An arginine on a loop of the target, a DUF1653 domain-containing protein from a Chlamydiota bacterium, meets both chains of the starting antibody Fv. The light chain (LC) offers it an aspartate, and the heavy chain (HC) a serine and a leucine. All interfaces described here are computer-generated, and their effects on binding are predicted, not measured.

Target sequence: MEALETDIPIGAIYRHYKGKEYKVLTVGRHSEDLTPYVVYQGLYYCESFGNYPIWVRPLELFLSSVVIDGQEVARFTLTHPPSSANE

Starting design: VH: EVQLVESGGGLVQPGGSLRLSCAASEFTFSKYFMSWVRQAPGKGLEWVSVIYIRGYTYYADSVKGRFTISRDNSKNTLYLQMNSLRAEDTGVYYCARINSLSFAYWGQGTLVTVSS VL: DIQMTQSPSSLSASVGDRVTITCQASQDIIENLNWYQQKPGKAPKLLIFDADVRHTGVPSRFSASGSGTDFTFTISSLQPEDIATYYCHQLSPHSATFGQGTRLEIK

Co-folded model of the target and the binder:
């Protein structure tokens, strides 16, 4: 099994194709079937779920695409890489 | 355009086995989740199984332990191995390509009949 | 499992009518709901995904809305070729559930 961090930059900001933005908080595995999941946070207020709601989704679904106007479009597009000490 | 062609359906006795195939073309098969959905005669749609890009699999409770979904990306083919078949498994079996959270493209189906 | 309940189970309408079908989820599914059309003897076709987005090639007379548990599908001006059974559907990581279907006929 491959390391989860190579698939998605933790701390990065992504934009959903409908326009809302999310920050990737962490990745992990479902303990019973080992499916990788991403934990990500909406950068918005949601009346039903409050401020900055936290979501969990299979990593492969997060990285999947939709078809809009005959074109494959990423469901989430990277807009800001993680802020890092990188140096 | 996306094409999905199912095959391998037929008549089988209860307790028997059958293997369905779905030949995929006109898209990069290895980049998509794939699913089986079935429909009993005169009834609604029932999800059967899904396989992820990296091979993780999930099943409806009604088929868990009896059916196995698999894929061969080198042959652009999705499979459903059906064991211990029951009369209630009778129906048309559709292959579907998943785009994100929807069944965006469907095959025309293959009929499975389980009867004595 | 999440259950999807459609209303009505069948209806008849005339060409040109506005047709509305509803779908209720047994729990909050946000906008994770799709609509399919199945004509007699044919495979289903995706019409609407993510609650309100038309799939490629779907005529503009088809629209949908909703979030949470209550979802609505509308045909603004019914055409003869719209005779079909319509299904709502949600896909979750481990399962998928269809509504029982709404059979639409032309008077």
């Amino acid at each position: 099994m491959e390391a989860l961090e190579t698939d998605i930059p933790i701390g990065a900001i992504y934009r959903h194709y409908k326009g809302k933005e999310y920050k990737v908080l962490t990745v992990g595995r479902h303990s019973e079937d080992l499916t990788p999941y991403v934990v990500y946070q909406g950068l918005y207020y949601c009346e039903s779920f409050g401020n900055y709601p936290i979501w969990v989704r299979p990593l492969e679904l997060f990285l999947s695409s939709v078809v809009i106007d005959g074109q494959e479009v990423a469901r989430f597009t990277l807009t800001h890489p993680p802020s890092s000490a990188n140096e | 355009e996306v094409q999905l062609v199912e095959s391998g359906g037929g008549l089988v006795q209860p307790g028997g086995s059958l293997r369905l195939s779905c030949a995929a073309s006109e898209f990069t098969f290895s980049k998509y989740f794939m699913s089986w959905v079935r429909q009993a005669p005169g009834k609604g749609l029932e999800w059967v199984s899904v396989i992820y890009i990296r091979g993780y699999t999930y099943y409806a409770d009604s088929v868990k332990g009896r059916f196995t979904i698999s894929r061969d990306n080198s042959k652009n083919t999705l499979y459903l191995q059906m064991n211990s078949l029951r009369a209630e498994d009778t129906g048309v079996y559709y292959c579907a390509r998943i785009n994100s959270l929807s069944f965006a493209y469907w095959g025309q189906g293959t009929l499975v009949t389980v009867s004595s | 499992d999440i259950q999807m309940t459609q209303s009505p189970s069948s209806l008849s309408a005339s060409v040109g009518d506005r047709v509305t079908i509803t779908c209720q989820a047994s729990q909050d599914i946000i906008e994770n709901l799709n609509w399919y059309q199945q004509k007699p003897g044919k495979a289903p076709k995706l019409l609407i995904f993510d609650a309100d987005v038309r799939h490629t090639g779907v005529p503009s007379r088809f629209s949908a809305s909703g979030s949470g548990t209550d979802f609505t599908f509308t045909i603004s001006s019914l055409q003869p070729e719209d005779i079909a059974t319509y299904y709502c559907h949600q896909l979750s990581p481990h399962s998928a559930t269809f509504g029982q279907g709404t059979r639409l006929e032309i008077k």

Numbering is sequential along each chain and follows no antibody scheme. Residues without an HC or LC label belong to the target.

In the first step, predicted affinity following HC R54L + HC L101E + LC H94K turns out lower. HC Glu101 gains a salt bridge to Arg57, and LC Lys94 reaches His30 and Asp33. However, HC Arg54 takes its salt bridge to Asp7 with it, and bonds to Glu72 disappear elsewhere. The losses seem to outweigh the gains, and the starting design remains the current lead.

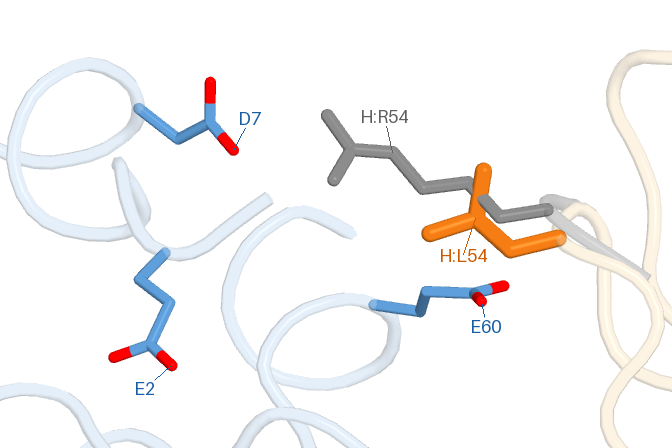
HC R54L, with the old side chain in gray, the new in orange, and target Glu2, Asp7 and Glu60 in blue. In every panel, a dashed line is a polar contact in that particular model; only those that persist from model to model count as bonds in the text.

The HC Y32D variant, set against the current lead, is a stronger predicted binder and replaces it. The CDR-H1 tyrosine lies against Glu72 and hydrogen-bonds to it, whereas the aspartate has no lasting partner. The benefit may be indirect: CDR-H3 rearranges its contacts, with HC Ser100 leaving Ser64 and gaining Val66 and the backbone of Val67.

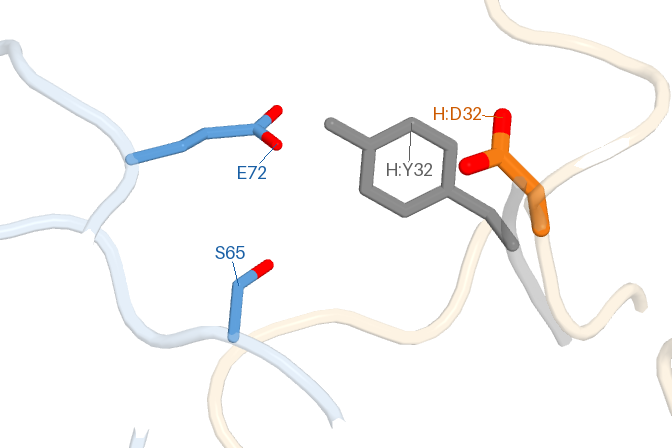
HC Y32D with target Ser65 and Glu72.

Here HC Y52I + HC R97K + HC L101Y + LC H94K is examined. Predicted binding is greatly diminished, and the variant cannot be placed reliably on the target. In the current lead, HC Tyr52 and HC Leu101 both rest on Leu61, so reshaping them together may spoil that fit, although no single swap can be blamed.

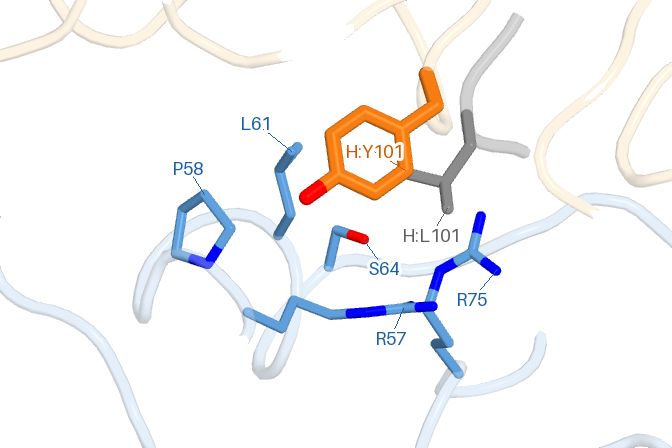
HC L101Y among target Arg57, Pro58, Leu61, Ser64 and Arg75.

HC R54L alone is a large loss for predicted binding. The CDR-H2 arginine forms salt bridges with Glu2 and Asp7. Leucine keeps the backbone hydrogen bond to Glu60 and touches Met1, but cannot complement this acidic patch, which probably accounts for the cost in this background. The bridge from HC Arg97 to Glu72 also goes.

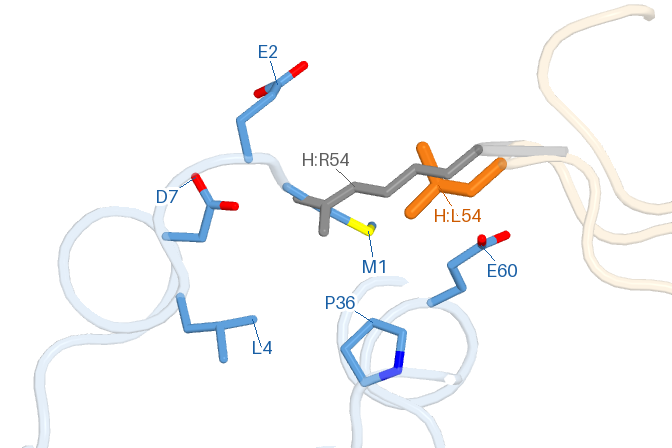
HC R54L beside target Met1, Glu2, Asp7 and Glu60.

Computed affinity following HC T28I + LC I30L + LC H94K turns out higher, and all three swaps are carried forward. HC position 28 has no steady contact before or after, and LC Leu30 lies against target Phe49 and Trp55 just as isoleucine does. The visible change is in CDR-L3, where a histidine bonded to Tyr37 becomes a longer, positive lysine that hydrogen-bonds to His30 and pairs with Asp33. This is a plausible source of the gain, but it is not isolated.

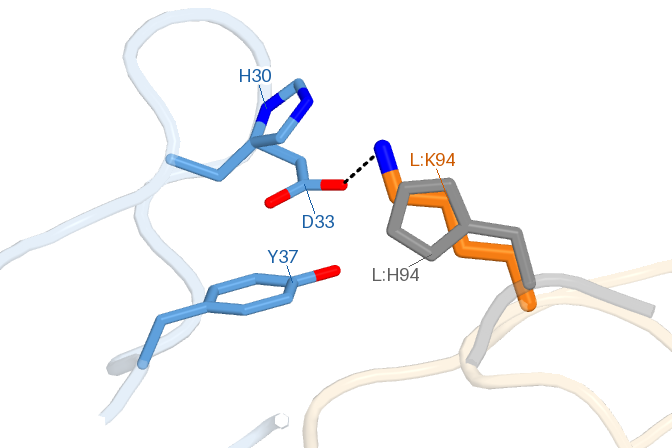
LC H94K with target His30, Asp33 and Tyr37.

The HC F33H + HC I53R + HC Y56R variant is predicted to bind more weakly than the current lead. HC Tyr56 hydrogen-bonds to Arg29 and covers Leu34, Thr35 and Pro36; the arginine replacing it finds other hydrogen bonds but brings a like charge close to Arg29. HC His33 gives up the phenylalanine's contact with Leu61, and HC Arg53 loses the backbone bond to Glu60. Repulsion and poorer packing may both contribute.

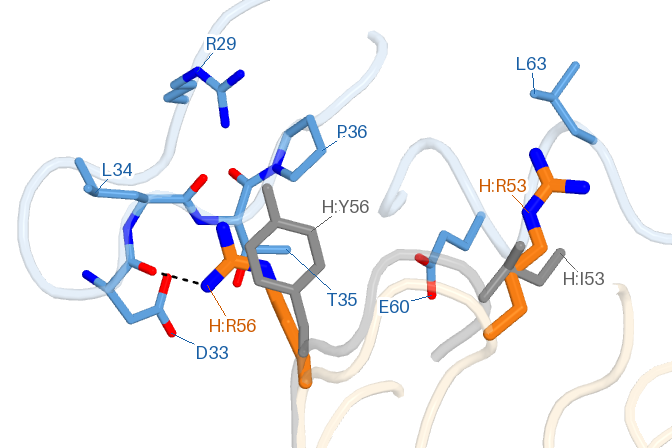
HC Y56R + HC I53R with target Arg29, Asp33, Thr35, Glu60 and Leu63.

The next step examines HC N99P + LC D28S + LC F49Q, which sharply diminishes modelled binding. Proline lacks the asparagine's polar side chain, and it holds Ser65 only through its backbone while losing Val67. LC Gln49 exchanges aromatic packing on Val66 for a hydrogen bond to the Val67 backbone. LC position 28 only grazes target Phe49 either way, so the other two swaps are the likelier causes.

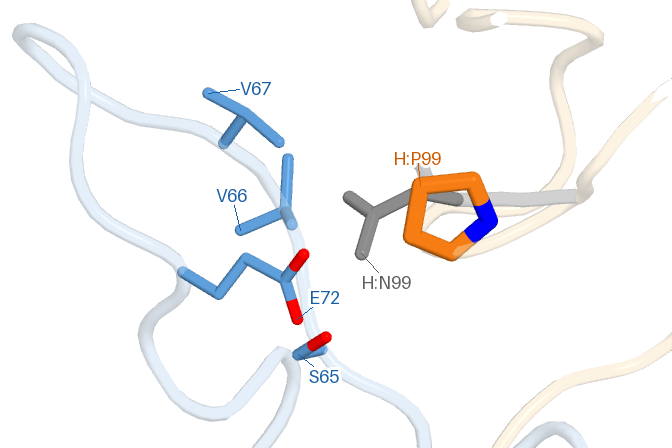
HC N99P alongside target Ser65, Val66, Val67 and Glu72.

LC L91F is roughly neutral for predicted binding and is not adopted at this step. The larger ring reaches Leu61, where leucine has no stable contact, and LC Pro93 joins it there. LC Lys94 meanwhile stops packing against His30, which may offset the added contact.

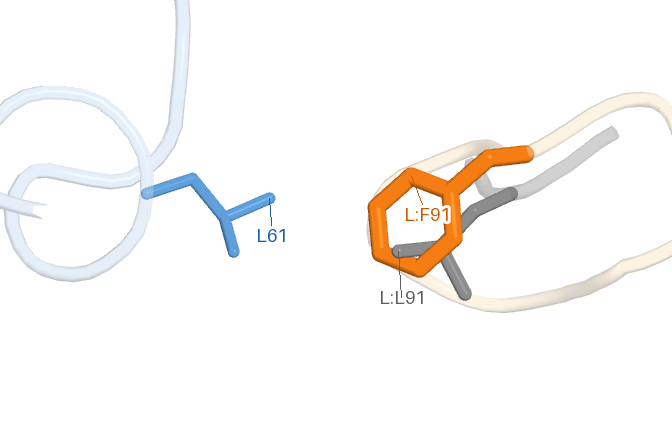
LC L91F with target Leu61.

Predicted affinity following HC D32Y + HC A104G + LC V53T + LC K94H turns out much lower. Two adopted swaps are reversed: HC Tyr32 returns to Glu72, and LC His94 returns to Tyr37 at the expense of His30 and Asp33. The other two positions have little or no contact with the target, which points to the reversions, though glycine could also loosen CDR-H3.

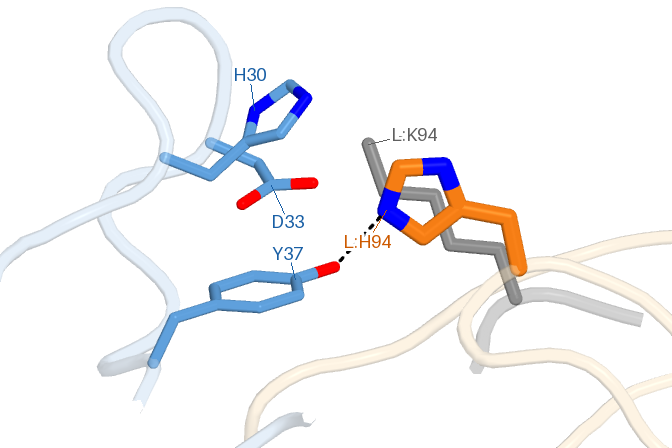
LC K94H with target His30, Asp33 and Tyr37.

Set against the current lead, HC R97G + LC F49W + LC K94Y is a far weaker predicted binder. It has no dependable modelled position, so its contacts are unknown. The swaps remove the positive partners of Glu72 and Asp33 and enlarge the ring beside Val66, any of which could be costly.

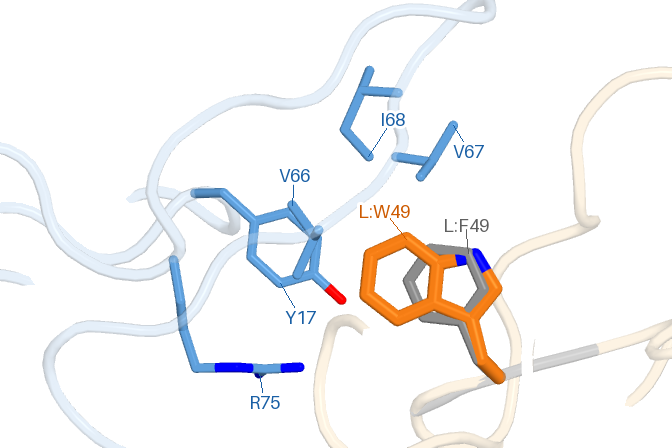
LC F49W, laid onto the earlier design's pose, with target Tyr17, Val66, Val67, Ile68 and Arg75.

Here HC R54L + HC I98L + HC L101E + LC L91F is examined. Predicted binding is enhanced, and this variant becomes the current lead. HC Glu101 gives up the leucine's contact with Leu61 but forms salt bridges with both Arg57 and Arg75, while LC Phe91 now covers Leu61. HC Leu54 loses the bridges to Glu2 and Asp7 and settles against Leu4; HC position 98 still has no steady contact.

Alone, HC R54L is strongly unfavorable and LC L91F neutral, and the first step pairs HC R54L with HC L101E without benefit. Context therefore seems decisive. Perhaps the phenylalanine takes over the nonpolar packing and frees the glutamate to serve both arginines, but no variant separates these contributions.

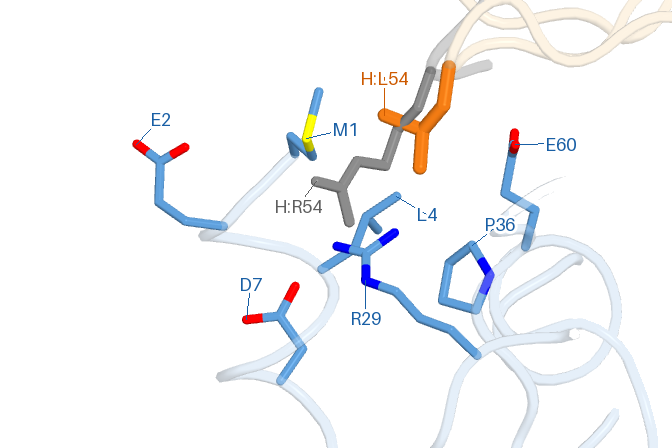
HC R54L among target Glu2, Leu4, Asp7 and Glu60.

HC Y52R + HC S100Y + LC D28N + LC D50L is a large loss for computed binding, and no trustworthy complex emerges. In the current lead, HC Ser100 and LC Asp50 both bond to Arg75, and HC Tyr52 lies over Glu60 and Leu61. A bulky ring and an uncharged leucine probably disrupt the polar network around Arg75.

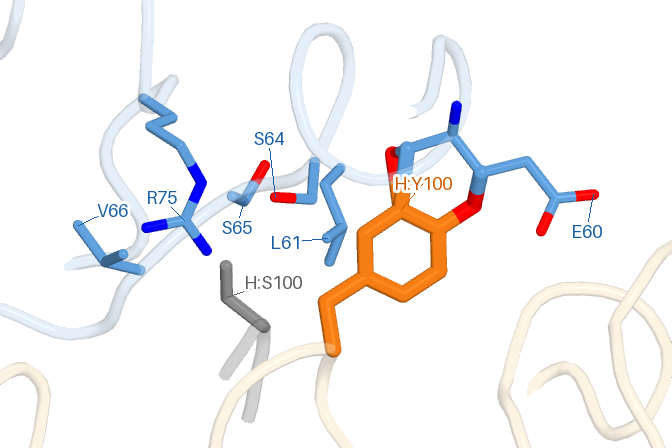
HC S100Y with target Leu61, Ser64, Ser65, Val66 and Arg75.

Expected affinity following HC L54G + LC F91Q + LC K94Y turns out far lower. The binding geometry is uncertain, so only the old contacts offer clues: the swaps remove nonpolar side chains facing Leu4 and Leu61, along with the charge that pairs with Asp33.

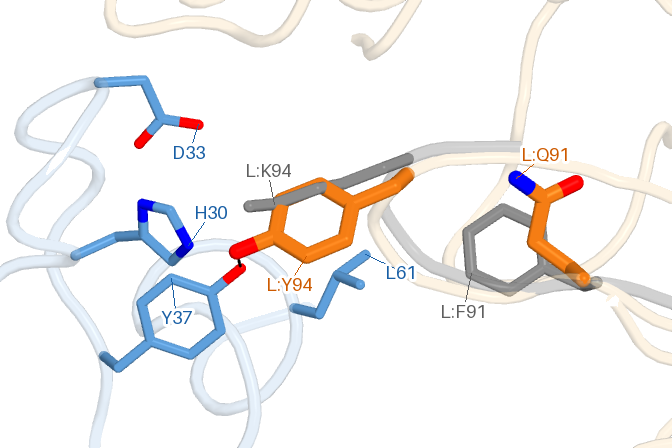
LC K94Y + LC F91Q with target His30, Asp33, Tyr37 and Leu61.

The HC S100R + LC D50E + LC T56I variant is modelled as a much weaker binder than the current lead, with no reliable placement. Arginine would put bulk and positive charge where serine bonds to Ser64 and Arg75. Glutamate preserves the charge of LC Asp50 but may be too long to keep its bonds to Tyr17 and Arg75, and isoleucine cannot replace the threonine's hydrogen bond to the Gly70 backbone.

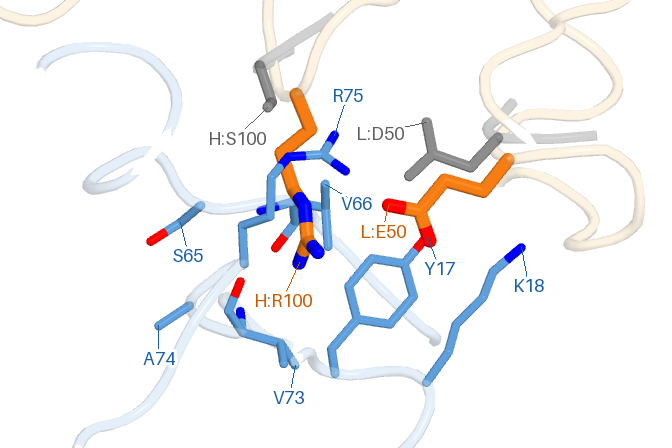
HC S100R + LC D50E, laid onto the earlier design's pose, with target Tyr17, Lys18, Ser65 and Arg75.

The next step examines HC S100Q + LC L30D + LC F49I + LC V53F. Predicted binding is greatly diminished, and the new contacts cannot be assigned. Aspartate should suit the aromatic surface of target Phe49 and Trp55 poorly, while the other swaps reshape side chains fitted against Arg75, Val66 and Tyr17.

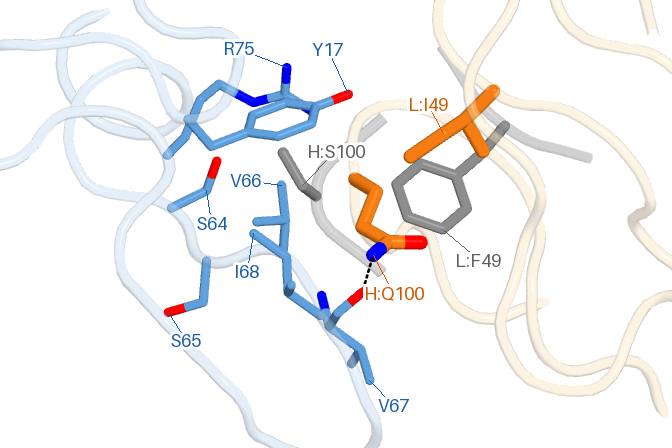
HC S100Q + LC F49I with target Tyr17, Ser64, Val66 and Arg75.

The best design overall carries HC T28I + HC Y32D + HC R54L + HC I98L + HC L101E + LC I30L + LC L91F + LC H94K. It is predicted to bind far better than the start, through a confidently modelled interface.

Final design: VH: EVQLVESGGGLVQPGGSLRLSCAASEFIFSKDFMSWVRQAPGKGLEWVSVIYILGYTYYADSVKGRFTISRDNSKNTLYLQMNSLRAEDTGVYYCARLNSESFAYWGQGTLVTVSS VL: DIQMTQSPSSLSASVGDRVTITCQASQDILENLNWYQQKPGKAPKLLIFDADVRHTGVPSRFSASGSGTDFTFTISSLQPEDIATYYCHQFSPKSATFGQGTRLEIK

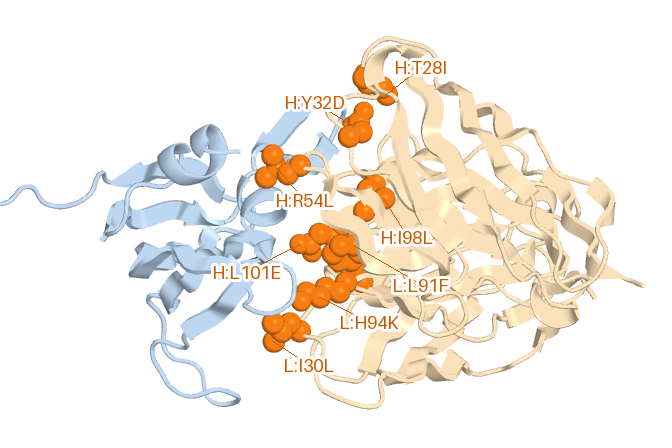
The whole final complex, with the target in pale blue, the binder in pale orange and side chains that differ from the start as orange spheres.

The predictions favor a binder that complements this target's charges: acids at HC 101 and LC 50 for Arg57 and Arg75, acids at LC 31 and LC 52 for Lys18, and lysine at LC 94 for His30 and Asp33. They favor aromatic cover over Leu61 from HC 33, HC 52 and LC 91, tyrosines at HC 56 and HC 58 around Thr35, and nonpolar side chains at LC 30 for target Phe49 and Trp55 and at LC 49 for Val66. Aspartate is preferred to tyrosine at HC 32, and leucine at HC 54 succeeds only alongside other swaps. On the evidence of combined swaps, the changes to avoid are enlarging HC Ser100, placing positive charge beside Arg29, and putting polar groups on the nonpolar patches.